Design review: an antibody Fv against a Roseomonas mucosa integrase DNA-binding domain protein

The target was an integrase DNA-binding domain-containing protein from Roseomonas mucosa, and the sequence used may be just one domain of it. The site lay around the last helix and tail of that sequence, with neighbouring strands and loops.

Target sequence: MKVRALLAKGEAKRTSDGGNLYLVVTGPETGNWALRYMREGKAREMGLGAAVLDGRGAGLTLAEARDEAARLVRILRDGGDPLAVWIGME

Starting Fv: VH: EVQLVESGGGLVQPGGSLRLSCAASGFTFSRFPMNWVRQAPGKGLEWVANIKNNGRLKYYVDSVRGRFTISRDNAKNSLYLQMNSLRAEDTAVYYCARFAVEQKKDNKNKGTYWGQGTLVTVSS VL: DIQMTQSPSTLSASVGDRVTITCRASQSVDDYLAWYQQKPRKAPKLLIYKASSLQSGVPSRFSGSGSGTEFTLTISSLQPDDFATYYCQQLNTIPMTFGGGTKVEIK

Predicted starting complex, target first:
Amino acid sequence: MKVRALLAKGEAKRTSDGGNLYLVVTGPETGNWALRYMREGKAREMGLGAAVLDGRGAGLTLAEARDEAARLVRILRDGGDPLAVWIGME
Amino acid sequence: EVQLVESGGGLVQPGGSLRLSCAASGFTFSRFPMNWVRQAPGKGLEWVANIKNNGRLKYYVDSVRGRFTISRDNAKNSLYLQMNSLRAEDTAVYYCARFAVEQKKDNKNKGTYWGQGTLVTVSS
Amino acid sequence: DIQMTQSPSTLSASVGDRVTITCRASQSVDDYLAWYQQKPRKAPKLLIYKASSLQSGVPSRFSGSGSGTEFTLTISSLQPDDFATYYCQQLNTIPMTFGGGTKVEIK
Repeated sequence: MKVRALLAKGEAKRTSDGGNLYLVVTGPETGNWALRYMREGKAREMGLGAAVLDGRGAGLTLAEARDEAARLVRILRDGGDPLAVWIGME
Repeated sequence: EVQLVESGGGLVQPGGSLRLSCAASGFTFSRFPMNWVRQAPGKGLEWVANIKNNGRLKYYVDSVRGRFTISRDNAKNSLYLQMNSLRAEDTAVYYCARFAVEQKKDNKNKGTYWGQGTLVTVSS
Repeated sequence: DIQMTQSPSTLSASVGDRVTITCRASQSVDDYLAWYQQKPRKAPKLLIYKASSLQSGVPSRFSGSGSGTEFTLTISSLQPDDFATYYCQQLNTIPMTFGGGTKVEIK
């Protein structure tokens, strides 16, 4: 995934990182990471935070977003609720 | 017994700074996202900030973004809110809170808990 | 952000009345909704979690219903201890926003 190019283009869309992780661009230089998954027969999308290009901003780099997505997908595979963990308890 | 105890409130002038603390006990603090919620006098509850377990992911209500910094020290079981460039509209009781979707009375690692709050007054 | 619209903002009632408070979300929060009671100078107290589950120690006259975008808190027979302000909170999405509150007063 070419995060810098997608943010610079600023086209409003969701771009998959090849799995459950998506970059959601809403405007120029404005993007958020999202996790999209199925749970209890429903398609769900949960926000993971703002997309940043380096580790100095408030939000997640691509590498950090991939780490969080992998952790939450493991919770889902173990039968848990990723949202409940994300909001309250690991 | 789960306890959250806020401190650091007081009177400060507009443009000033204040650091709030929340001491946590009775649960494994490092495993939980934590929140600040405020309530202006005579007004409703407003969520202010959230910080995830490892202290790296932080979220803020728009009105405080760039002025407030949430942080945590997991070794000290403590949550912090650094408040800079304070304004009169930041006057509120500030609560430390742990939220949960599910509740379980017998499990200190499940459930929603609030502190009793600390008052911040921003006035000339 | 998900806006939580709570109504009414103020409600006058007598002991024994059935009281209904509503909370509407600007988009679906499924059943990730909590109800709180708050008395002056006190922290909020959890009443209902997951839209309809009664918190331990809360009297059975309190009940919650709804899912998606529309939720209700019902007090089947109002008691003197129930004069307070009530808030909903969605836990589906950060920021975990609150409704504006409903103050229940003596008529």

Binder residues carry H: for the heavy chain or L: for the light chain, and residues without a prefix are the target's. Numbering is sequential along each chain rather than by an antibody scheme. All structures and binding outcomes here were computed, and none was measured. Each round mutated the baseline, the best design up to that point, and was compared with it.

Round 1. H:F32L, H:Y59S and L:D30S changed a CDR-H1 ring that lay against M89, a CDR-H2 tyrosine that grazed L48, G49 and W86, and a CDR-L1 aspartate salt-bridged to R44. This variant was predicted to bind more loosely, and the baseline stayed. No reliable pose emerged. Losing the charge opposite R44 may have mattered, but it could not be separated from the two lost rings.

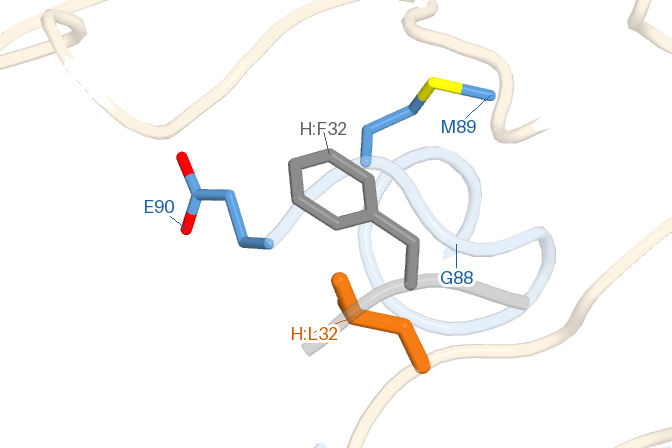
H:F32L beside G88, M89 and E90, with the old side chain in gray, the new one in orange and target residues in blue. Each close-up shows one of several predicted models, with close polar atoms joined by dashes; only those that persist from model to model count as bonds in the text.

Round 2. H:V101W and H:N109I both fell in CDR-H3, where the valine rested on A84 and the asparagine brushed M89. According to the prediction, the variant bound worse than the baseline, and it was dropped. The complex could not be modelled with confidence. Tryptophan may have been too bulky for a place where valine already met the helix.

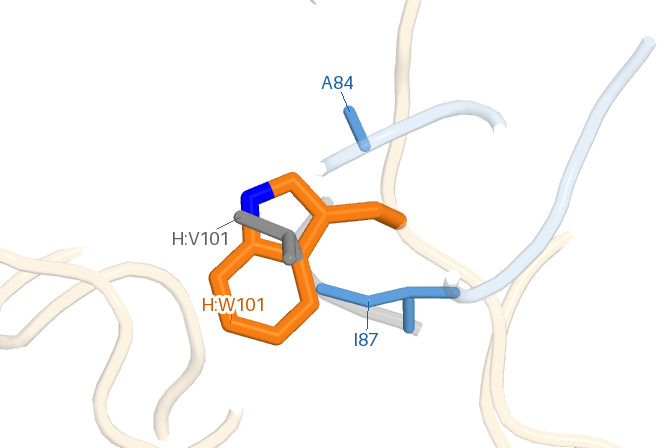
H:V101W with target residues A84 and I87.

Round 3. H:F99W, L:L91A and L:I94L all altered neighbours of I87. H:F99 in CDR-H3 lightly touched I87 and G88, while in CDR-L3, L:L91 grazed L83 and I87 and L:I94 packed against I87. The set was likely a setback for binding and was not kept. Its pose was uncertain. Enlarging one side chain while shrinking another may have spoiled the hydrophobic fit around I87.

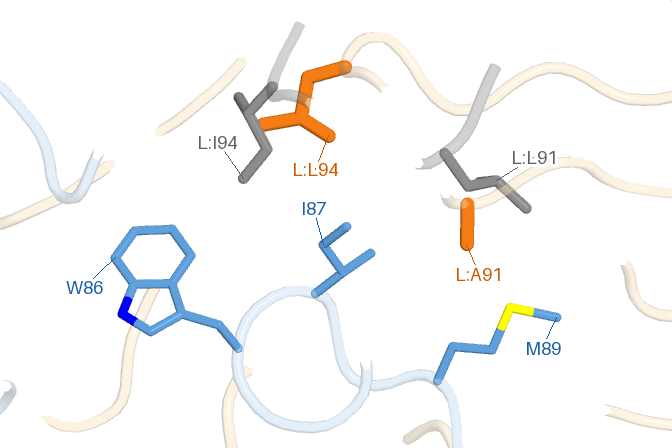
L:L91A and L:I94L near W86, I87 and M89.

Round 4. H:F99L shortened the residue next to I87 and G88. With it, L:D30Y replaced the partner of R44, and L:Y32F changed a CDR-L1 tyrosine that hydrogen-bonded to D81 and leaned on L83. The prediction came out as worse binding, so the baseline held. There was no dependable pose to inspect. Neither the salt bridge nor the hydroxyl bond was chemically possible any longer, though H:F99L could equally have been responsible.

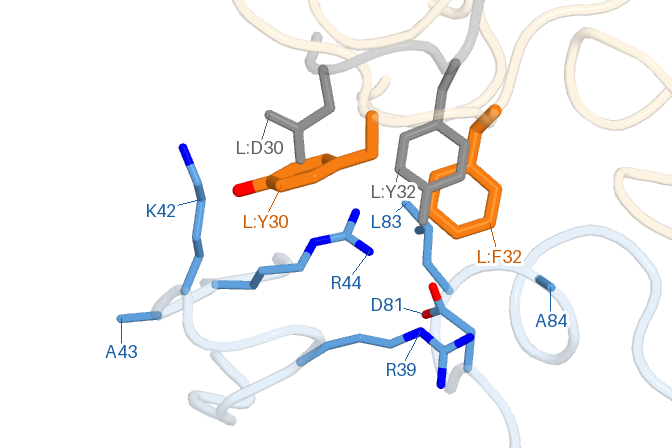
L:Y32F and L:D30Y among target residues including R44, D81 and L83.

Round 5. H:R31P changed a CDR-H1 residue whose backbone bonded to that of E90, while L:D30G and L:Y32F removed the groups facing R44 and D81. Their predicted effect was to weaken binding, and they were discarded. No pose was trustworthy. Proline restricts the backbone and lacks an amide hydrogen, so it might have disturbed the E90 bond, and glycine offered R44 no charge.

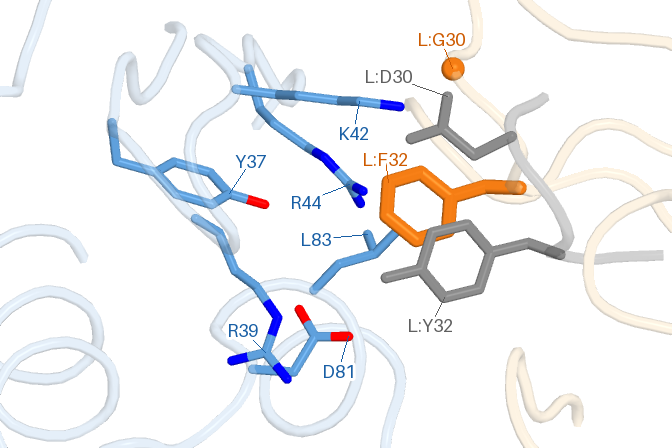
L:Y32F and L:D30G with R39, R44, D81 and L83 among the residues drawn.

Round 6. H:F32Y, H:P33A and H:R56S altered the ring on M89, the CDR-H1 proline lying on I87 and G88, and a CDR-H2 arginine salt-bridged to E64. The variant was expected to bind more loosely and was set aside. Its placement was unresolved. Alanine offered less surface than proline and no polar side chain in exchange, which, like the lost charge, was a possible cost.

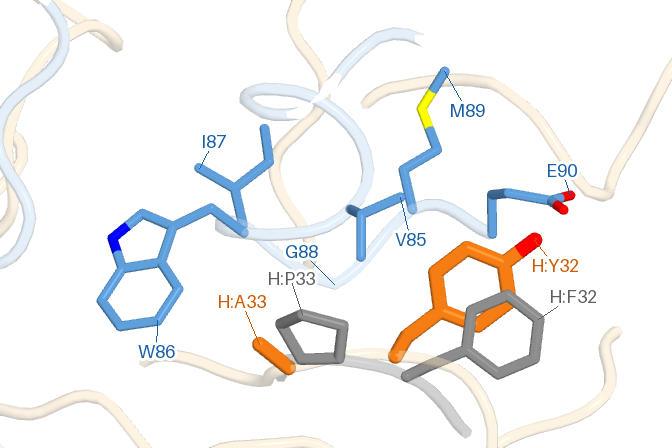
H:P33A and H:F32Y along the target stretch from V85 to E90.

Round 7. H:F99L and L:L91V trimmed two residues that made only light contact, the first with I87 and G88 and the second with L83 and I87. By the prediction, this pair bound worse than the baseline, which remained. No confident pose resulted, and such faint contacts explained little. These side chains may have helped support the CDR3 loops where the two chains meet.

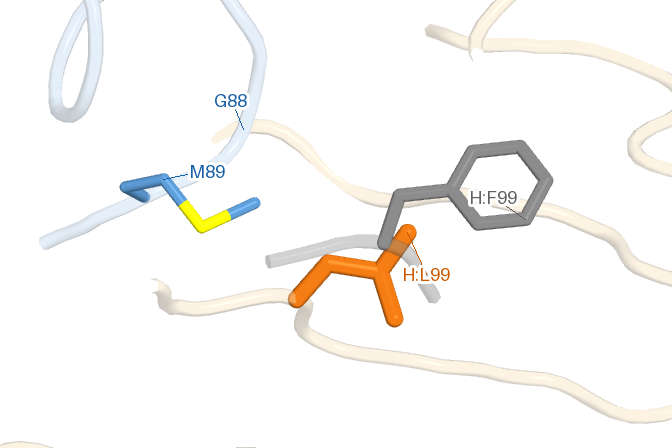
H:F99L near G88 and M89.

Round 8. H:F32Y and L:L91V, at the positions facing M89 and the L83 and I87 pair, were joined by H:K52F. The CDR-H2 lysine had packed on W86 and hydrogen-bonded to its backbone. The combination was likely a step back in binding and was rejected. Modelling gave no settled pose. A phenyl ring cannot donate the lysine's hydrogen bond, a plausible loss, although L:L91V was also under suspicion.

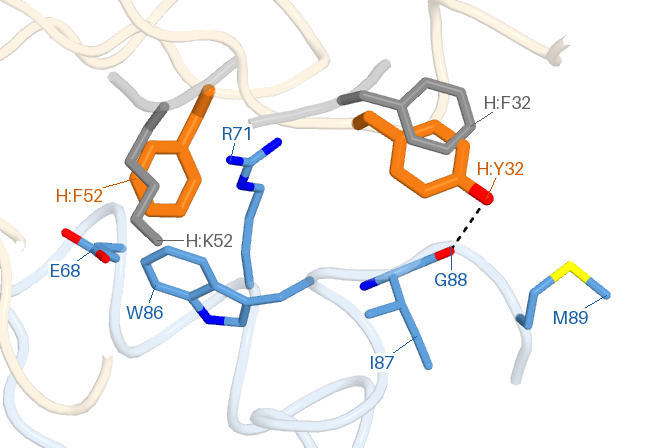
H:K52F and H:F32Y with target residues including W86, I87 and M89.

Round 9. H:V101L and L:L91Y enlarged the residue resting on A84 and the one skimming L83 and I87. The computed result was poorer binding, and neither was carried forward. The binder could not be placed reliably. Both additions pointed at the same helix, so crowding was a reasonable guess.

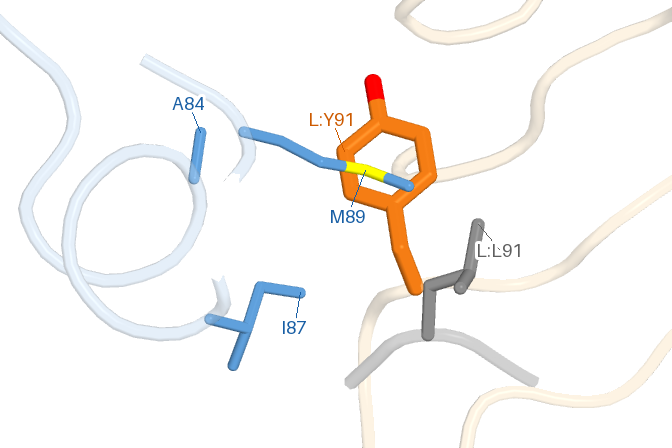
L:L91Y near A84, I87 and M89.

Round 10. H:Y59H, L:Y32R and L:I94S replaced the tyrosine grazing L48, G49 and W86, the tyrosine on D81 and L83, and the isoleucine on I87. Together they were predicted to weaken binding, leaving the starting design as the baseline. The pose was again doubtful. Polar replacements may have covered L83 and I87 poorly, and the arginine would have brought positive charge near R44.

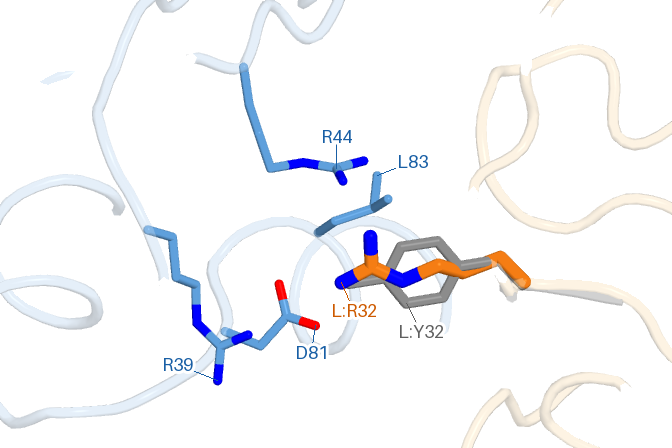
L:Y32R, laid onto the earlier design's pose, with R39, R44, D81 and L83.

Round 11. H:P33N and H:N53P changed the proline on I87 and G88 and a CDR-H2 asparagine that hydrogen-bonded to E90. This variant was predicted to bind far more tightly, and it became the baseline. H:N33 kept the packing and added hydrogen bonds to the backbone of W86 and G88, including a backbone-to-backbone bond with G88. H:P53 lay against E90, and H:R31 gained a further bond to the E90 backbone. Asparagine probably suited the exposed backbone at the helix end, which proline could not donate to, but the two mutations shared the credit.

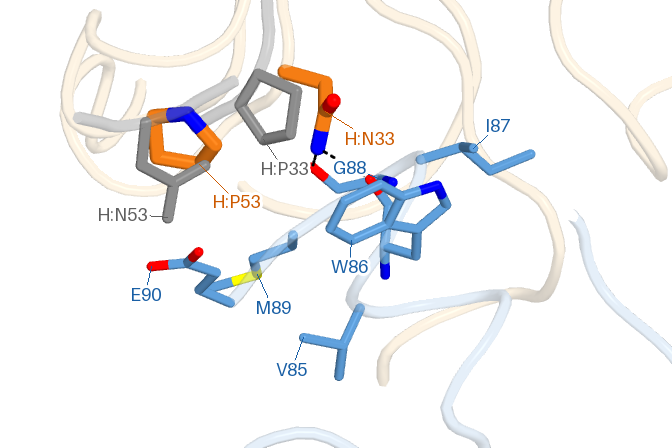
H:P33N and H:N53P beside the target stretch from V85 to E90.

Round 12. H:N33P reversed the change at the residue bonded to W86 and G88. It came with H:A100S, at a CDR-H3 position without steady target contact, and L:M96L, at a CDR-L3 methionine on I87. According to the prediction, the variant bound worse, and the baseline was retained. H:P33 and L:L96 still packed on I87, and H:S100 made no lasting contact. The hydrogen bonds of H:N33 vanished, as did the contacts of H:R31 and H:P53 with E90. That suggested the asparagine helped hold the tail in place, though it was not changed alone.

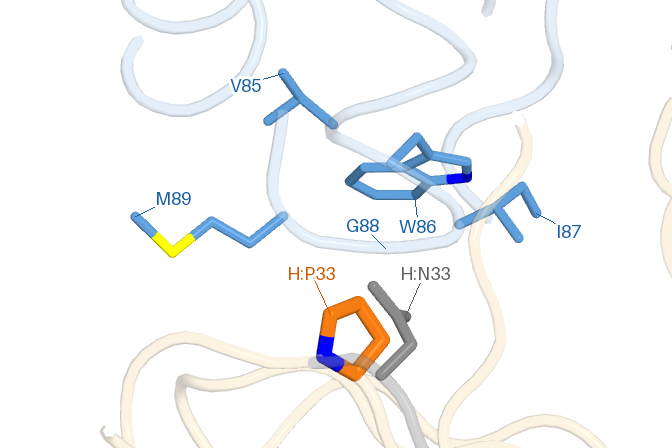
H:N33P with the target residues from V85 to M89.

Round 13. H:L57R, L:T93S and L:I94M replaced a CDR-H2 leucine on L60 and W86, a CDR-L3 threonine with no steady contact, and the isoleucine on I87. The set was likely an improvement in binding and became the baseline. The pose shifted, and H:R57 packed on L60 while forming salt bridges with E64 and E68. L:S93 and L:M94 hydrogen-bonded to the G47 backbone, L:N92 bonded to the E45 backbone, H:R65 reached A58 and H:V101 reached L83. The salt bridge from H:R56 to E64 and the bond from L:Y32 to D81 were lost. Charge pairing and the new hold on the strand edge probably outweighed those losses.

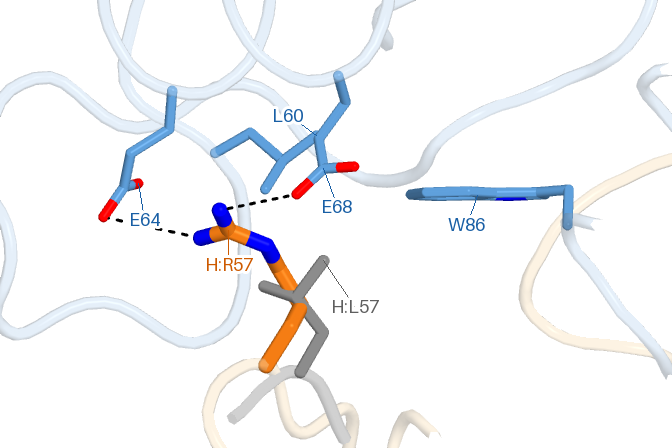
H:L57R with L60, E64, E68 and W86.

Round 14. H:F32L and L:Y32F changed the ring on M89 and the tyrosine that now packed on R44 and L83 and hydrogen-bonded to R44. The computed binding was about the same, so the baseline stayed. Both new residues preserved the packing, and H:K110 also met M89. Here the heavy-chain ring and the light-chain hydroxyl seemed dispensable, which hinted that their companion mutations had done the damage in rounds 1, 4 and 5, although the baseline had changed since.

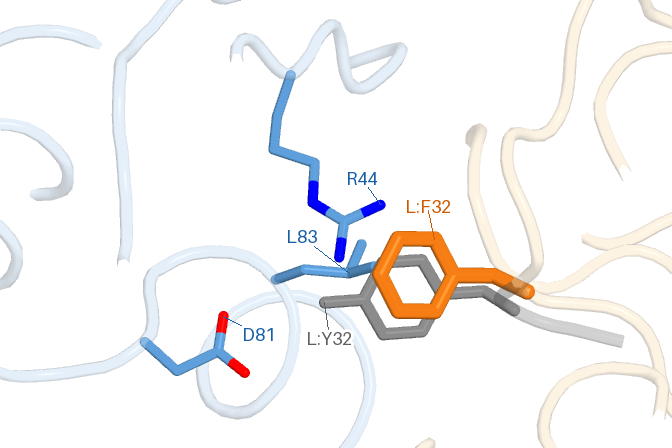
L:Y32F with R44, D81 and L83.

Round 15. H:N109Y, L:Y32M and L:M94E altered an asparagine now resting on M89, the tyrosine on R44 and L83, and the methionine whose backbone bonded to G47. They were predicted to weaken binding greatly and were dropped. No credible pose remained. Unlike phenylalanine, methionine gave up the flat ring against R44, while the glutamate put a charge near hydrophobic surface. Either, or the bulk of H:Y109, might have been the cause.

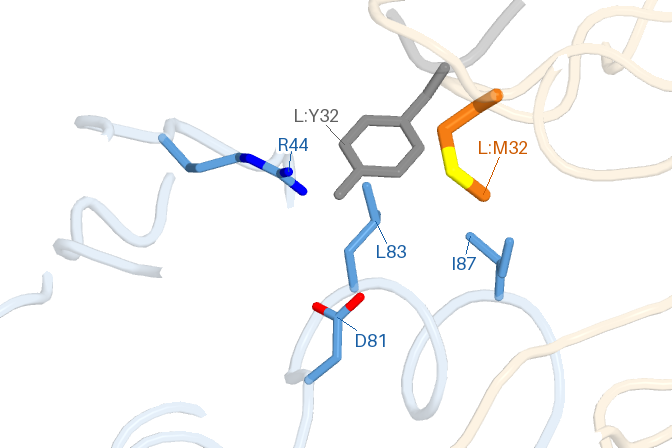
L:Y32M near R44, D81, L83 and I87.

Round 16. H:R31D and H:F99L changed the arginine that packed on M89 and bonded to the E90 backbone, and the phenylalanine brushing I87 and G88. This variant was expected to bind far more loosely and was not kept. It had no reliable pose. Aspartate may have been repelled by E90, but H:F99L had also appeared in two earlier losing variants, so the blame stayed divided.

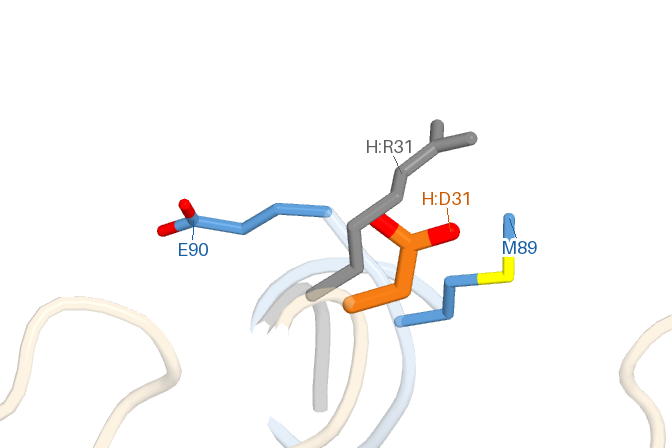
H:R31D, laid onto the earlier design's pose, beside M89 and E90.

Round 17. H:F32Y, H:N54D and L:D31E changed the ring on M89, a CDR-H2 asparagine without steady contact, and a CDR-L1 aspartate that only just reached R44. According to the prediction, the variant bound better, and it became the baseline. L:E31 formed a salt bridge with R44, H:Y32 stayed on M89, and H:D54 had no lasting contact. H:R57 lost its E64 salt bridge and packed against the like-charged R71. The longer reach of glutamate was the most visible explanation, though it was not tested alone.

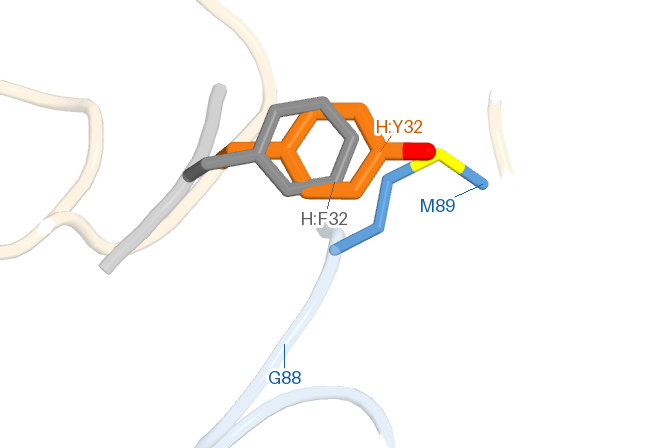
H:F32Y with G88 and M89.

Round 18. H:R31Y, H:N33R and H:Y59H replaced the arginine on M89 and E90, the asparagine now bonded to the V85 and G88 backbone, and a tyrosine that packed on L60 and W86 and hydrogen-bonded to E68. The set was likely a large setback for binding and was discarded. The pose moved, leaving H:Y31 barely on M89, H:R33 barely on I87 and G88, and H:H59 without steady contact. H:K52 also let go of W86, and H:R57 of R71. Arginine was probably too long to stand in for asparagine, but all three positions had lost contacts.

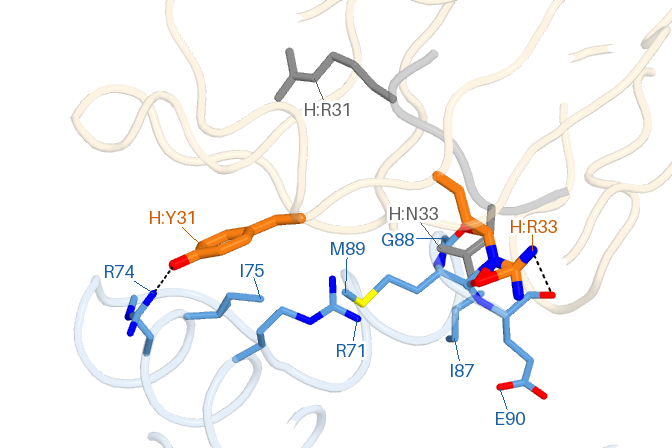
H:N33R and H:R31Y with target residues including R71, I87, G88, M89 and E90.

The best design was that of round 17, which had a confidently modelled interface and was predicted to bind far better than the start. It carried H:F32Y, H:P33N, H:N53P, H:N54D, H:L57R, L:D31E, L:T93S and L:I94M.

Final Fv: VH: EVQLVESGGGLVQPGGSLRLSCAASGFTFSRYNMNWVRQAPGKGLEWVANIKPDGRRKYYVDSVRGRFTISRDNAKNSLYLQMNSLRAEDTAVYYCARFAVEQKKDNKNKGTYWGQGTLVTVSS VL: DIQMTQSPSTLSASVGDRVTITCRASQSVDEYLAWYQQKPRKAPKLLIYKASSLQSGVPSRFSGSGSGTEFTLTISSLQPDDFATYYCQQLNSMPMTFGGGTKVEIK

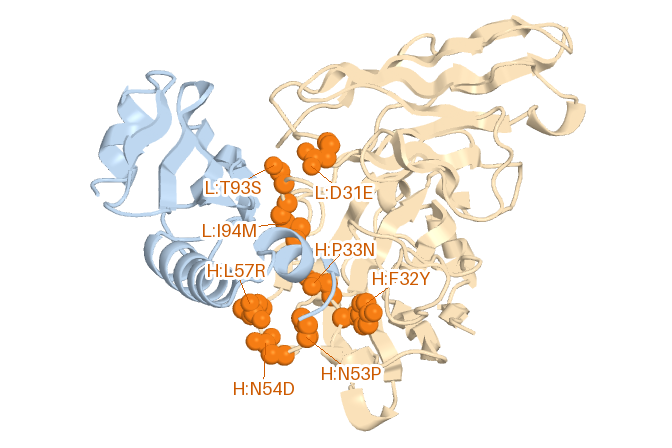
The whole final complex, with the target in pale blue, the binder in pale orange and side chains that differ from the start as orange spheres.

Above all, the predictions favored hydrogen bonds to the target's backbone from V85 to E90, supplied by asparagine at H:33, lysine at H:52 and the backbone of H:R31, with proline at H:53 against E90. Beside these, they favored hydrophobic cover for L83, A84 and I87 from H:V101, L:L91 and L:M96. M89 accepted phenylalanine, leucine or tyrosine at H:32, and H:Y59 covered L60 and W86 while bonding to E68.

Around that core, the preferred design paired opposite charges. Acids at L:30 and L:31 met R44, helped by an aromatic ring at L:32, and arginine at H:57 ended up bridging E68 and E90. L:N92, L:S93 and L:M94 held the strand backbone at E45 and G47, and the framework residue H:R65 held the loop at G55 and G57.

The predictions argued against enlarging H:V101, replacing H:F99 or L:L91, removing the acid at L:30, placing an acid at H:31, or giving up H:N33, H:K52 or H:Y59. Every one of those changes came with other mutations, so each was a caution rather than an isolated cause.